# Interface mutations in a minibinder against a Pseudomonadota thioesterase

The starting design was a 64-residue minibinder that paired its third strand with a strand of the target, a thioesterase from Pseudomonadota, and laid a helix across the adjoining surface.

Starting design: SEMKLEPTKDGKWKITFRKEVGGFPFEYIFIFQTKAEAEKNLPDAVRFFDEMMAMLEEYFRLLQ

Target: MPIRWGDMDAMGHVNNTVYFRYIEQARISWFDEVNAAPDPAGEGPVIVNAHCSFLKQLKYPGDIEVSTLVGPPGRSSFEMTHEIRLVGADGLAGPVVAEGGAKVVWVNFPAEKSVPLPDRIRTLLPAA

Structure prediction before any mutation:
């Protein structure tokens, strides 16, 4: 994805909090791809723990790649990891500029309780 | 809700946010190479966390 000129702060670098937005967009894209939106009965995913580490500066112009990996299922949860890489002149992903992770928990919102991962989500995750 | 700025074991600096929503504890951790970078980004990190928690609170409210 292209770095936008408006992502830069007055110091001429991409603001570090914009890296959070890049990673969040990758999570949303994954949830959309697997059709993980909350159902009408009020069950769906939440991010209960998240982190992001800023490793290297980014500048406009340039292109980045955000990768998403998912971990094995627990009863109601699984982990996601993300890397942001600068895309090189050869069109290949280069050095990691940021990394992040999250724990996803399936919840029943009305009951305020965790629930088992849906079978359709469980089948998309790697074996333990 | 609470916020802490503290060093990590490997010499980096983290901002930790915590809030309980819908009976669940939520925690976001933002890790910077230096204290100066953490302090510079603190206002934006607070805004980001508050926006995420506000959206989550709305989900719990609407789905009650």

Binder Glu27, Ile29 and Ile31 made backbone hydrogen bonds along target Val48 to Phe54, while the helix reached from target Asp9, past Phe20, to Phe109. All structures and effects came from computational prediction, and nothing was measured in a laboratory. Each candidate added two binder mutations to the current lead, initially the starting design.

## 1. Phe24 to Tyr, Gln64 to Val

Phe24 rested against target Val107 and Glu112 to Ser114, and Gln64 hydrogen-bonded to the backbone of target Phe109. The candidate ranked lower. Tyr24 kept the packing and added hydrogen bonds to the target backbone, while Val64 lost its bond. That loss, or the cost of desolvating a hydroxyl, may have been responsible.

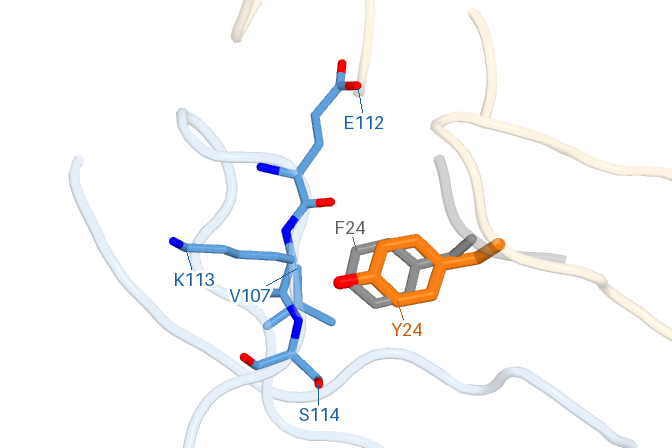
Phe24 to Tyr beside target Val107 and Glu112 to Ser114, with the old side chain gray, the new one orange and target residues blue. Here and below, any dashes link polar atoms that lie close in one sampled model; the text goes by what most predictions agree on, which may be fewer bonds.

## 2. Ile29 to Trp, Lys40 to Tyr

The Ile29 side chain touched target His51, and Lys40 formed a salt bridge with target Asp9. Predicted to bind more tightly, this candidate became the current lead. Trp29 spanned target Asn49 and His51, while Tyr40 hydrogen-bonded to target Asp9 and reached Met11. Either ring may have helped by covering more surface.

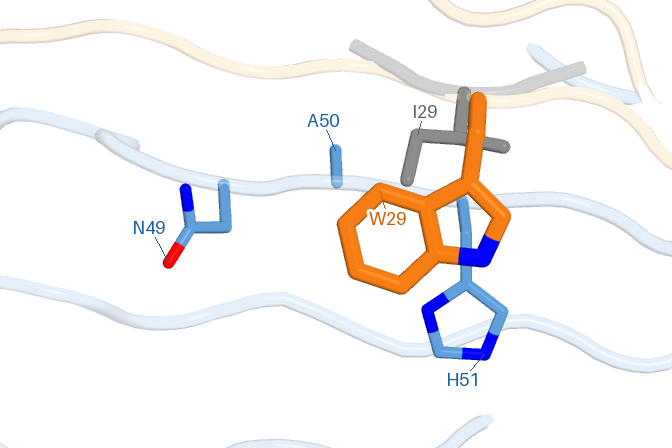
Ile29 to Trp beside target Asn49, Ala50 and His51.

## 3. Ile31 to Asn, Phe60 to Leu

Ile31 lay against target Ser53, and Phe60 against target Phe109 and Glu112. Predicted binding weakened. Asn31 added a hydrogen bond to Ser53, but Leu60 no longer reached Glu112, suggesting that the new bond did not repay the lost packing.

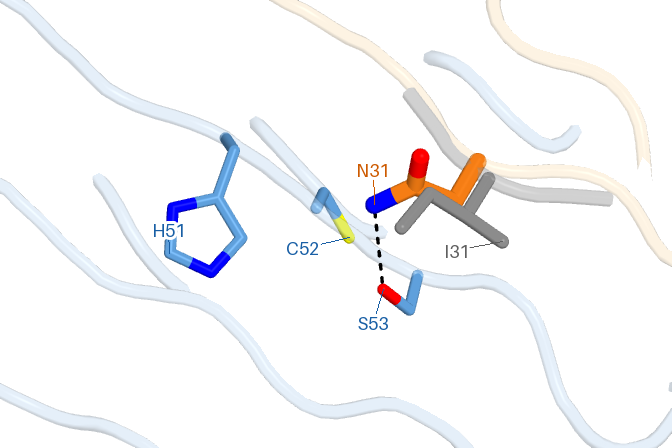
Ile31 to Asn beside target His51, Cys52 and Ser53.

## 4. Trp29 to Tyr, Tyr59 to Leu

Trp29 covered target Asn49 and His51, and Tyr59 touched target Pro38 and Phe109. The ranking hardly moved, so the current lead stayed. The smaller residues gave up Asn49 and Pro38, perhaps offset by new packing elsewhere, including binder Leu56 against target Val46.

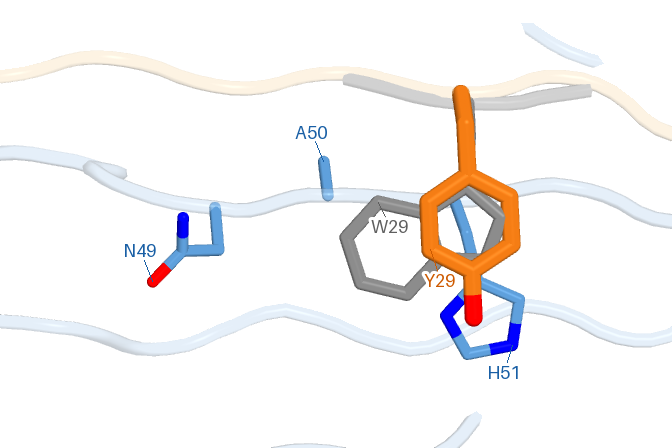
Trp29 to Tyr beside target Asn49, Ala50 and His51.

## 5. Gly22 to Ser, Phe24 to Asn

Gly22 grazed target Glu112, while Phe24 occupied the patch around target Val107. This pair ranked lower. Ser22 remained peripheral and Asn24 made no lasting contact, making the missing ring the likelier cause.

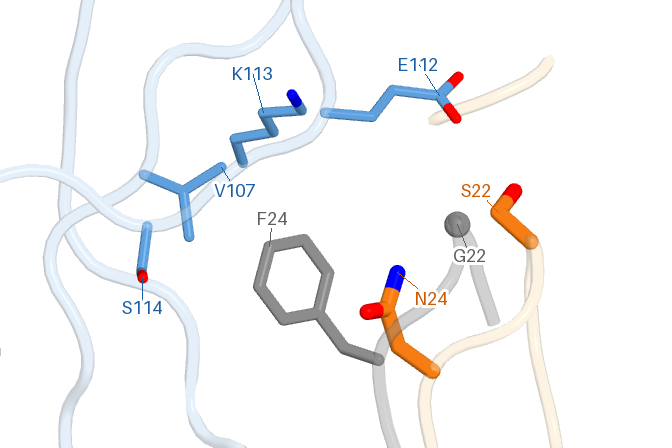
Phe24 to Asn and Gly22 to Ser beside target Val107 and Glu112 to Ser114.

## 6. Phe24 to Gln, Trp29 to Val

Phe24 covered the target's Val107 patch, and Trp29 its Asn49 and His51. The candidate was predicted to bind far more weakly. Gln24 made only a hydrogen bond to the backbone of target Glu112, and Val29 kept the strand pairing but lost Asn49. Removing two aromatic surfaces probably cost too much packing.

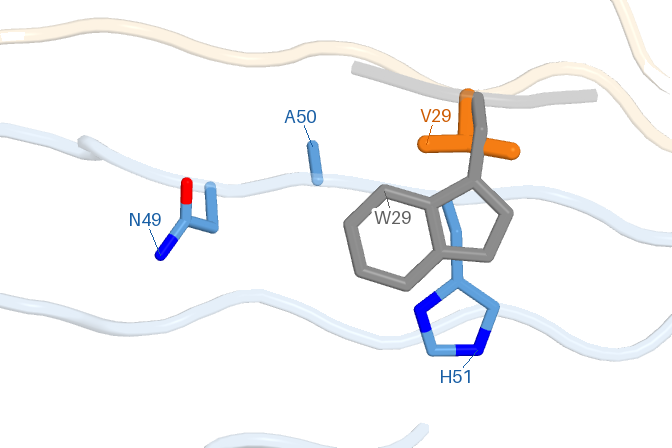
Trp29 to Val beside target Asn49, Ala50 and His51.

## 7. Gly23 to His, Phe48 to Arg

Gly23 brushed target Glu112, and Phe48 sat against target Phe20, Arg21 and Glu24. The result ranked lower. His23 leaned on Glu112, while Arg48 traded the ring's packing for a salt bridge to Glu24. A positive charge may be poorly suited to a site beside Phe20 and Arg21.

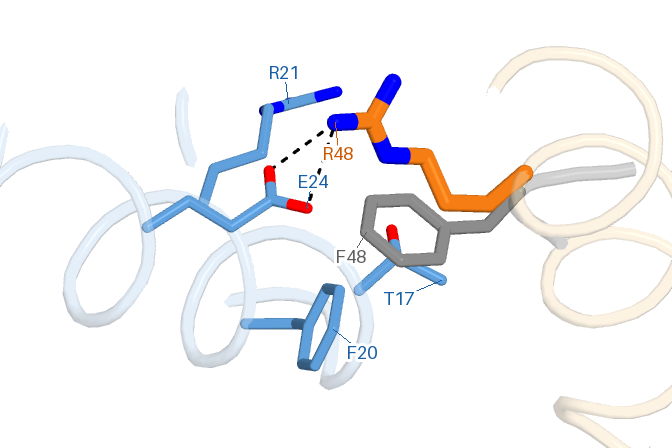
Phe48 to Arg beside target Thr17, Phe20, Arg21 and Glu24.

## 8. Phe24 to Tyr, Asp44 to Ala

Phe24 lay on the target's Val107 patch, and Asp44 hydrogen-bonded to target Asn15. This candidate ranked far lower. Tyr24 again added bonds to the target backbone, while Ala44 lost the Asn15 bond. Tyrosine had now appeared in two lower-ranked candidates, casting suspicion on its hydroxyl, although neither isolated it.

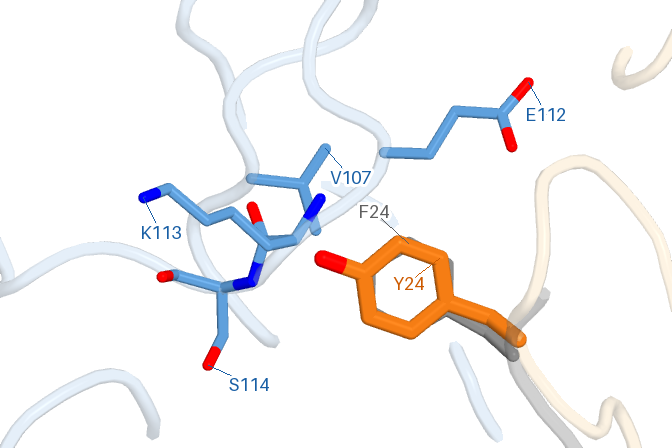
Phe24 to Tyr beside target Val107 and Glu112 to Ser114.

## 9. Phe30 to Met, Tyr59 to Leu

Phe30 contacted target Phe20 and Phe54, and Tyr59 target Pro38 and Phe109. The pair ranked higher and was carried forward. Met30 kept both aromatic partners and added target Thr17, while Leu59 retained Phe109. Flexible methionine may have fitted better between the target's helix and strand, though Leu59 could also have contributed.

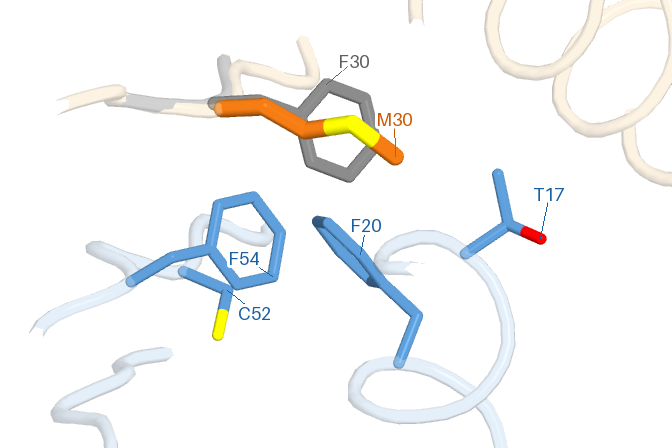
Phe30 to Met beside target Thr17, Phe20, Cys52 and Phe54.

## 10. Glu27 to Asn, Met30 to Leu

The Glu27 backbone bonded to target Val48, Asn49 and Ala50, and Met30 touched target Thr17, Phe20 and Phe54. Much weaker binding was predicted. Asn27 paired with the backbone of Asn49 instead of Val48, and Leu30 missed Thr17. Distorted strand pairing and shorter reach could both have mattered.

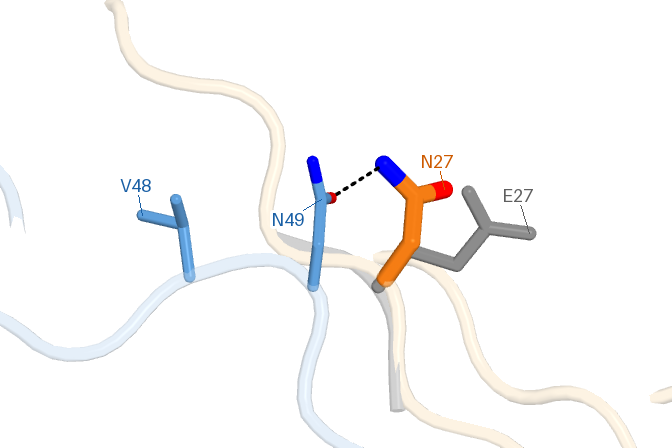
Glu27 to Asn beside target Val48 and Asn49.

## 11. Tyr28 to Met, Met30 to Phe

Tyr28 touched target Phe20 and Ala50 and hydrogen-bonded to the Ile47 backbone, while Met30 reached target Thr17. The candidate ranked below the current lead. Met28 kept only Phe20, and Phe30 lost Thr17. Either loss might explain the decline.

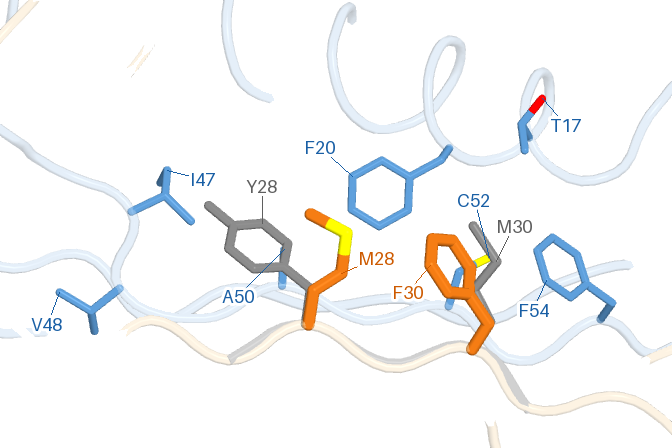
Met30 to Phe and Tyr28 to Met among target residues including Thr17, Phe20, Ile47, Ala50 and Phe54.

## 12. Phe32 to Thr, Phe49 to Val

Phe32 rested on target Asn16 and Phe54, and Phe49 on target Phe20. Binding was predicted to be weaker. Thr32 retained only Phe54 and Val49 had no persistent contact, so the smaller side chains probably left the interface underfilled.

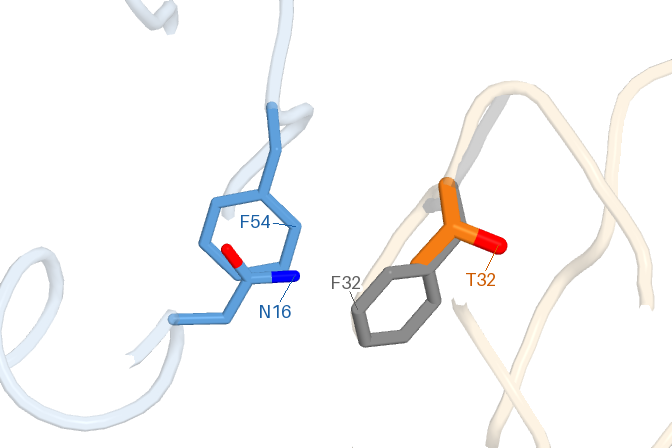
Phe32 to Thr beside target Asn16 and Phe54.

## 13. Glu27 to Gln, Tyr40 to Ile

Glu27 paired with the target strand, and Tyr40 engaged target Asp9 and Met11. The candidate ranked about level and was not kept. Gln27 preserved the backbone bonds, while Ile40 lost steady contact. The charge at 27 and the ring at 40 both appeared dispensable.

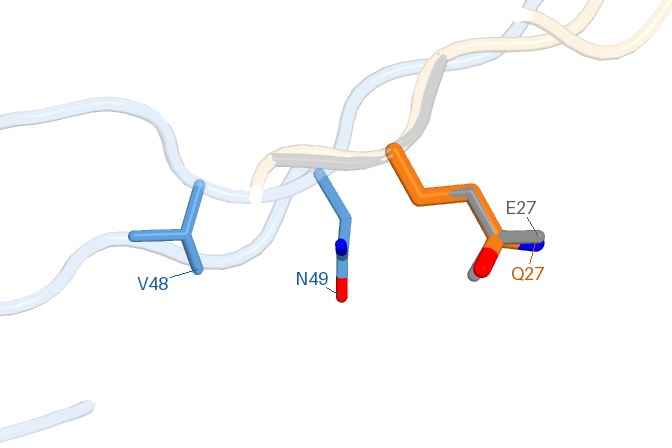
Glu27 to Gln beside target Val48 and Asn49.

## 14. Ile31 to Asp, Asn41 to Leu

Ile31 touched target Ser53, and Asn41 hydrogen-bonded to target Asn16. Predicted binding was similar, leaving the current lead in place. Asp31 stayed paired and gained a bond to Ser53, while Leu41 exchanged its bond for added packing against target Thr17. These changes may have balanced.

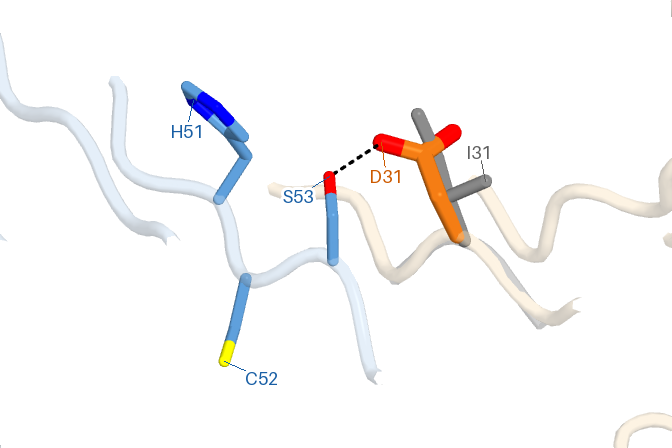
Ile31 to Asp beside target His51, Cys52 and Ser53.

## 15. Gln33 to His, Phe60 to Ala

Gln33 bonded to the backbone of target Phe54, and Phe60 lay against target Phe109 and Glu112. The pair ranked far lower. His33 kept the bond and added target Leu55, whereas Ala60 lost Phe109 and scarcely reached Glu112. Removal of the Phe60 ring was the more plausible cause.

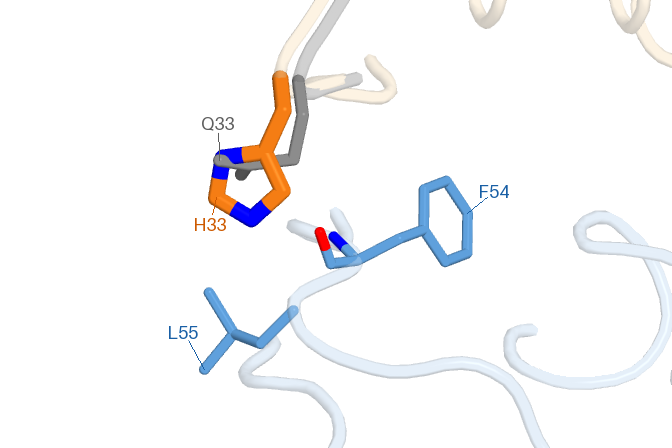
Gln33 to His beside target Phe54 and Leu55.

## 16. Gln33 to Leu, Leu63 to Phe

Gln33 held its bond to target Phe54, and Leu63 contacted target Phe109. With little change in rank, neither mutation was retained. Leu33 lost the bond but met target Leu55, and Phe63 spread over target Gly42, Phe109 and Pro110. Extra contact at these edges seemed to offer little net benefit.

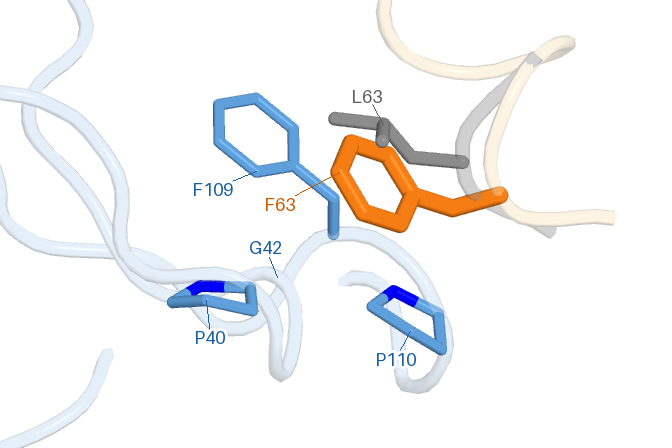
Leu63 to Phe beside target Pro40, Gly42, Phe109 and Pro110.

## 17. Asp44 to His, Gln64 to Ala

Asp44 bonded to target Asn15, while Gln64 now only skimmed target Phe109, Pro110 and Glu112. Predicted binding was essentially unchanged, and the current lead stood. Both replacements made only glancing contacts, but binder Asn41 gained a bond to Asn15, possibly compensating.

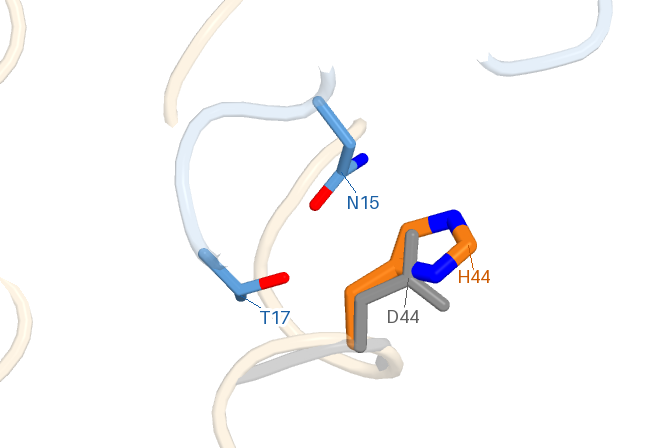
Asp44 to His beside target Asn15 and Thr17.

## 18. Phe26 to Ile, Leu63 to Gly

Phe26 lay along target Val46 to Val48, and Leu63 touched target Phe109. The candidate was predicted to bind more tightly and became the current lead. Ile26 kept only Val48, and Gly63 made little contact. Binder Tyr28 gained packing against target Ile47 and Asn49, but other packing was lost, and the contacts did not clearly explain the gain.

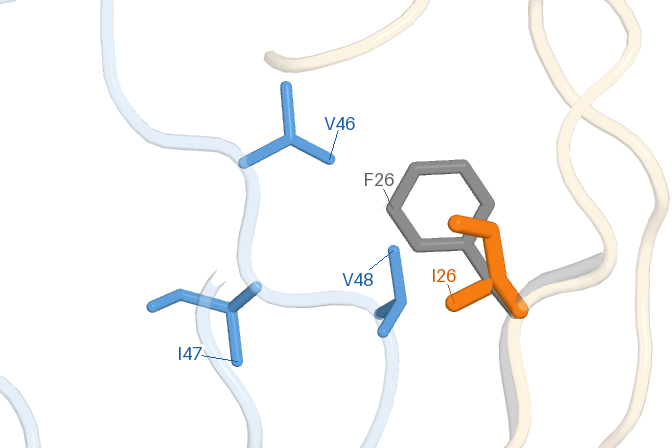
Phe26 to Ile beside target Val46, Ile47 and Val48.

## 19. Gln33 to Asn, Gly63 to Ala

Gln33 bonded to the backbone of target Phe54, and Gly63 grazed target Pro40 and Pro110. The candidate ranked about the same and was not adopted. Asn33 bonded to target Leu55 instead, and Ala63 settled against both prolines and target Phe109. Both positions again appeared tolerant.

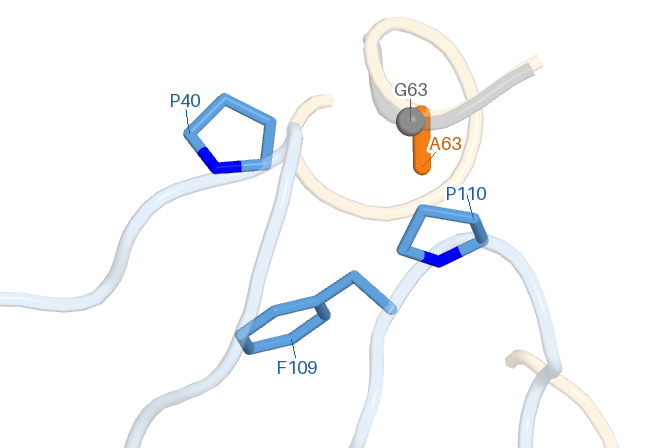
Gly63 to Ala beside target Pro40, Phe109 and Pro110.

## Final design and interface preferences

Candidate 18 was the best overall and ranked far higher than the start. It carried Phe26 to Ile, Ile29 to Trp, Phe30 to Met, Lys40 to Tyr, Tyr59 to Leu and Leu63 to Gly.

Final design: SEMKLEPTKDGKWKITFRKEVGGFPIEYWMIFQTKAEAEYNLPDAVRFFDEMMAMLEELFRLGQ

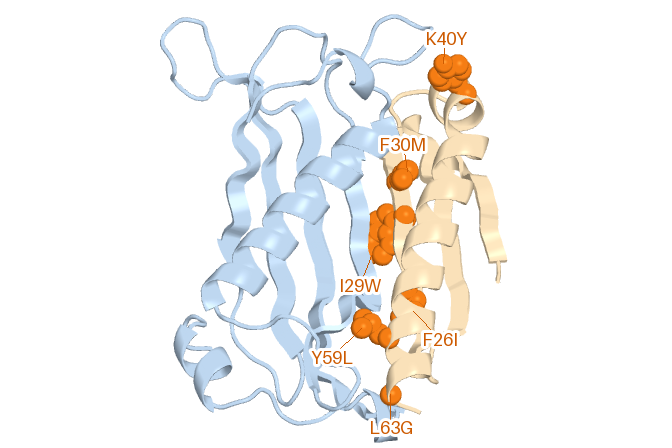
The final complex, with the target pale blue, the binder pale orange and side chains that differ from the start as orange spheres.

Because mutations came in pairs, preferences at single positions remained inferences. The predictions favored regular backbone pairing through binder positions 27, 29 and 31, flanked by hydrophobic packing. Along that strand they favored tyrosine at 28, an aromatic ring at 29 over target His51, and methionine at 30 among target Thr17, Phe20 and Phe54. They also favored phenylalanine at 24 against target Val107, at 48 against target Phe20, at 60 against target Phe109, and possibly at 32 against target Phe54.

Binder positions 33, 40 and 63 accepted varied side chains, and 26 and 59 needed no ring. The predictions disfavored shifting the strand pairing, shrinking the phenylalanine anchors, or making those anchors polar or charged, even when a new hydrogen bond or salt bridge resulted.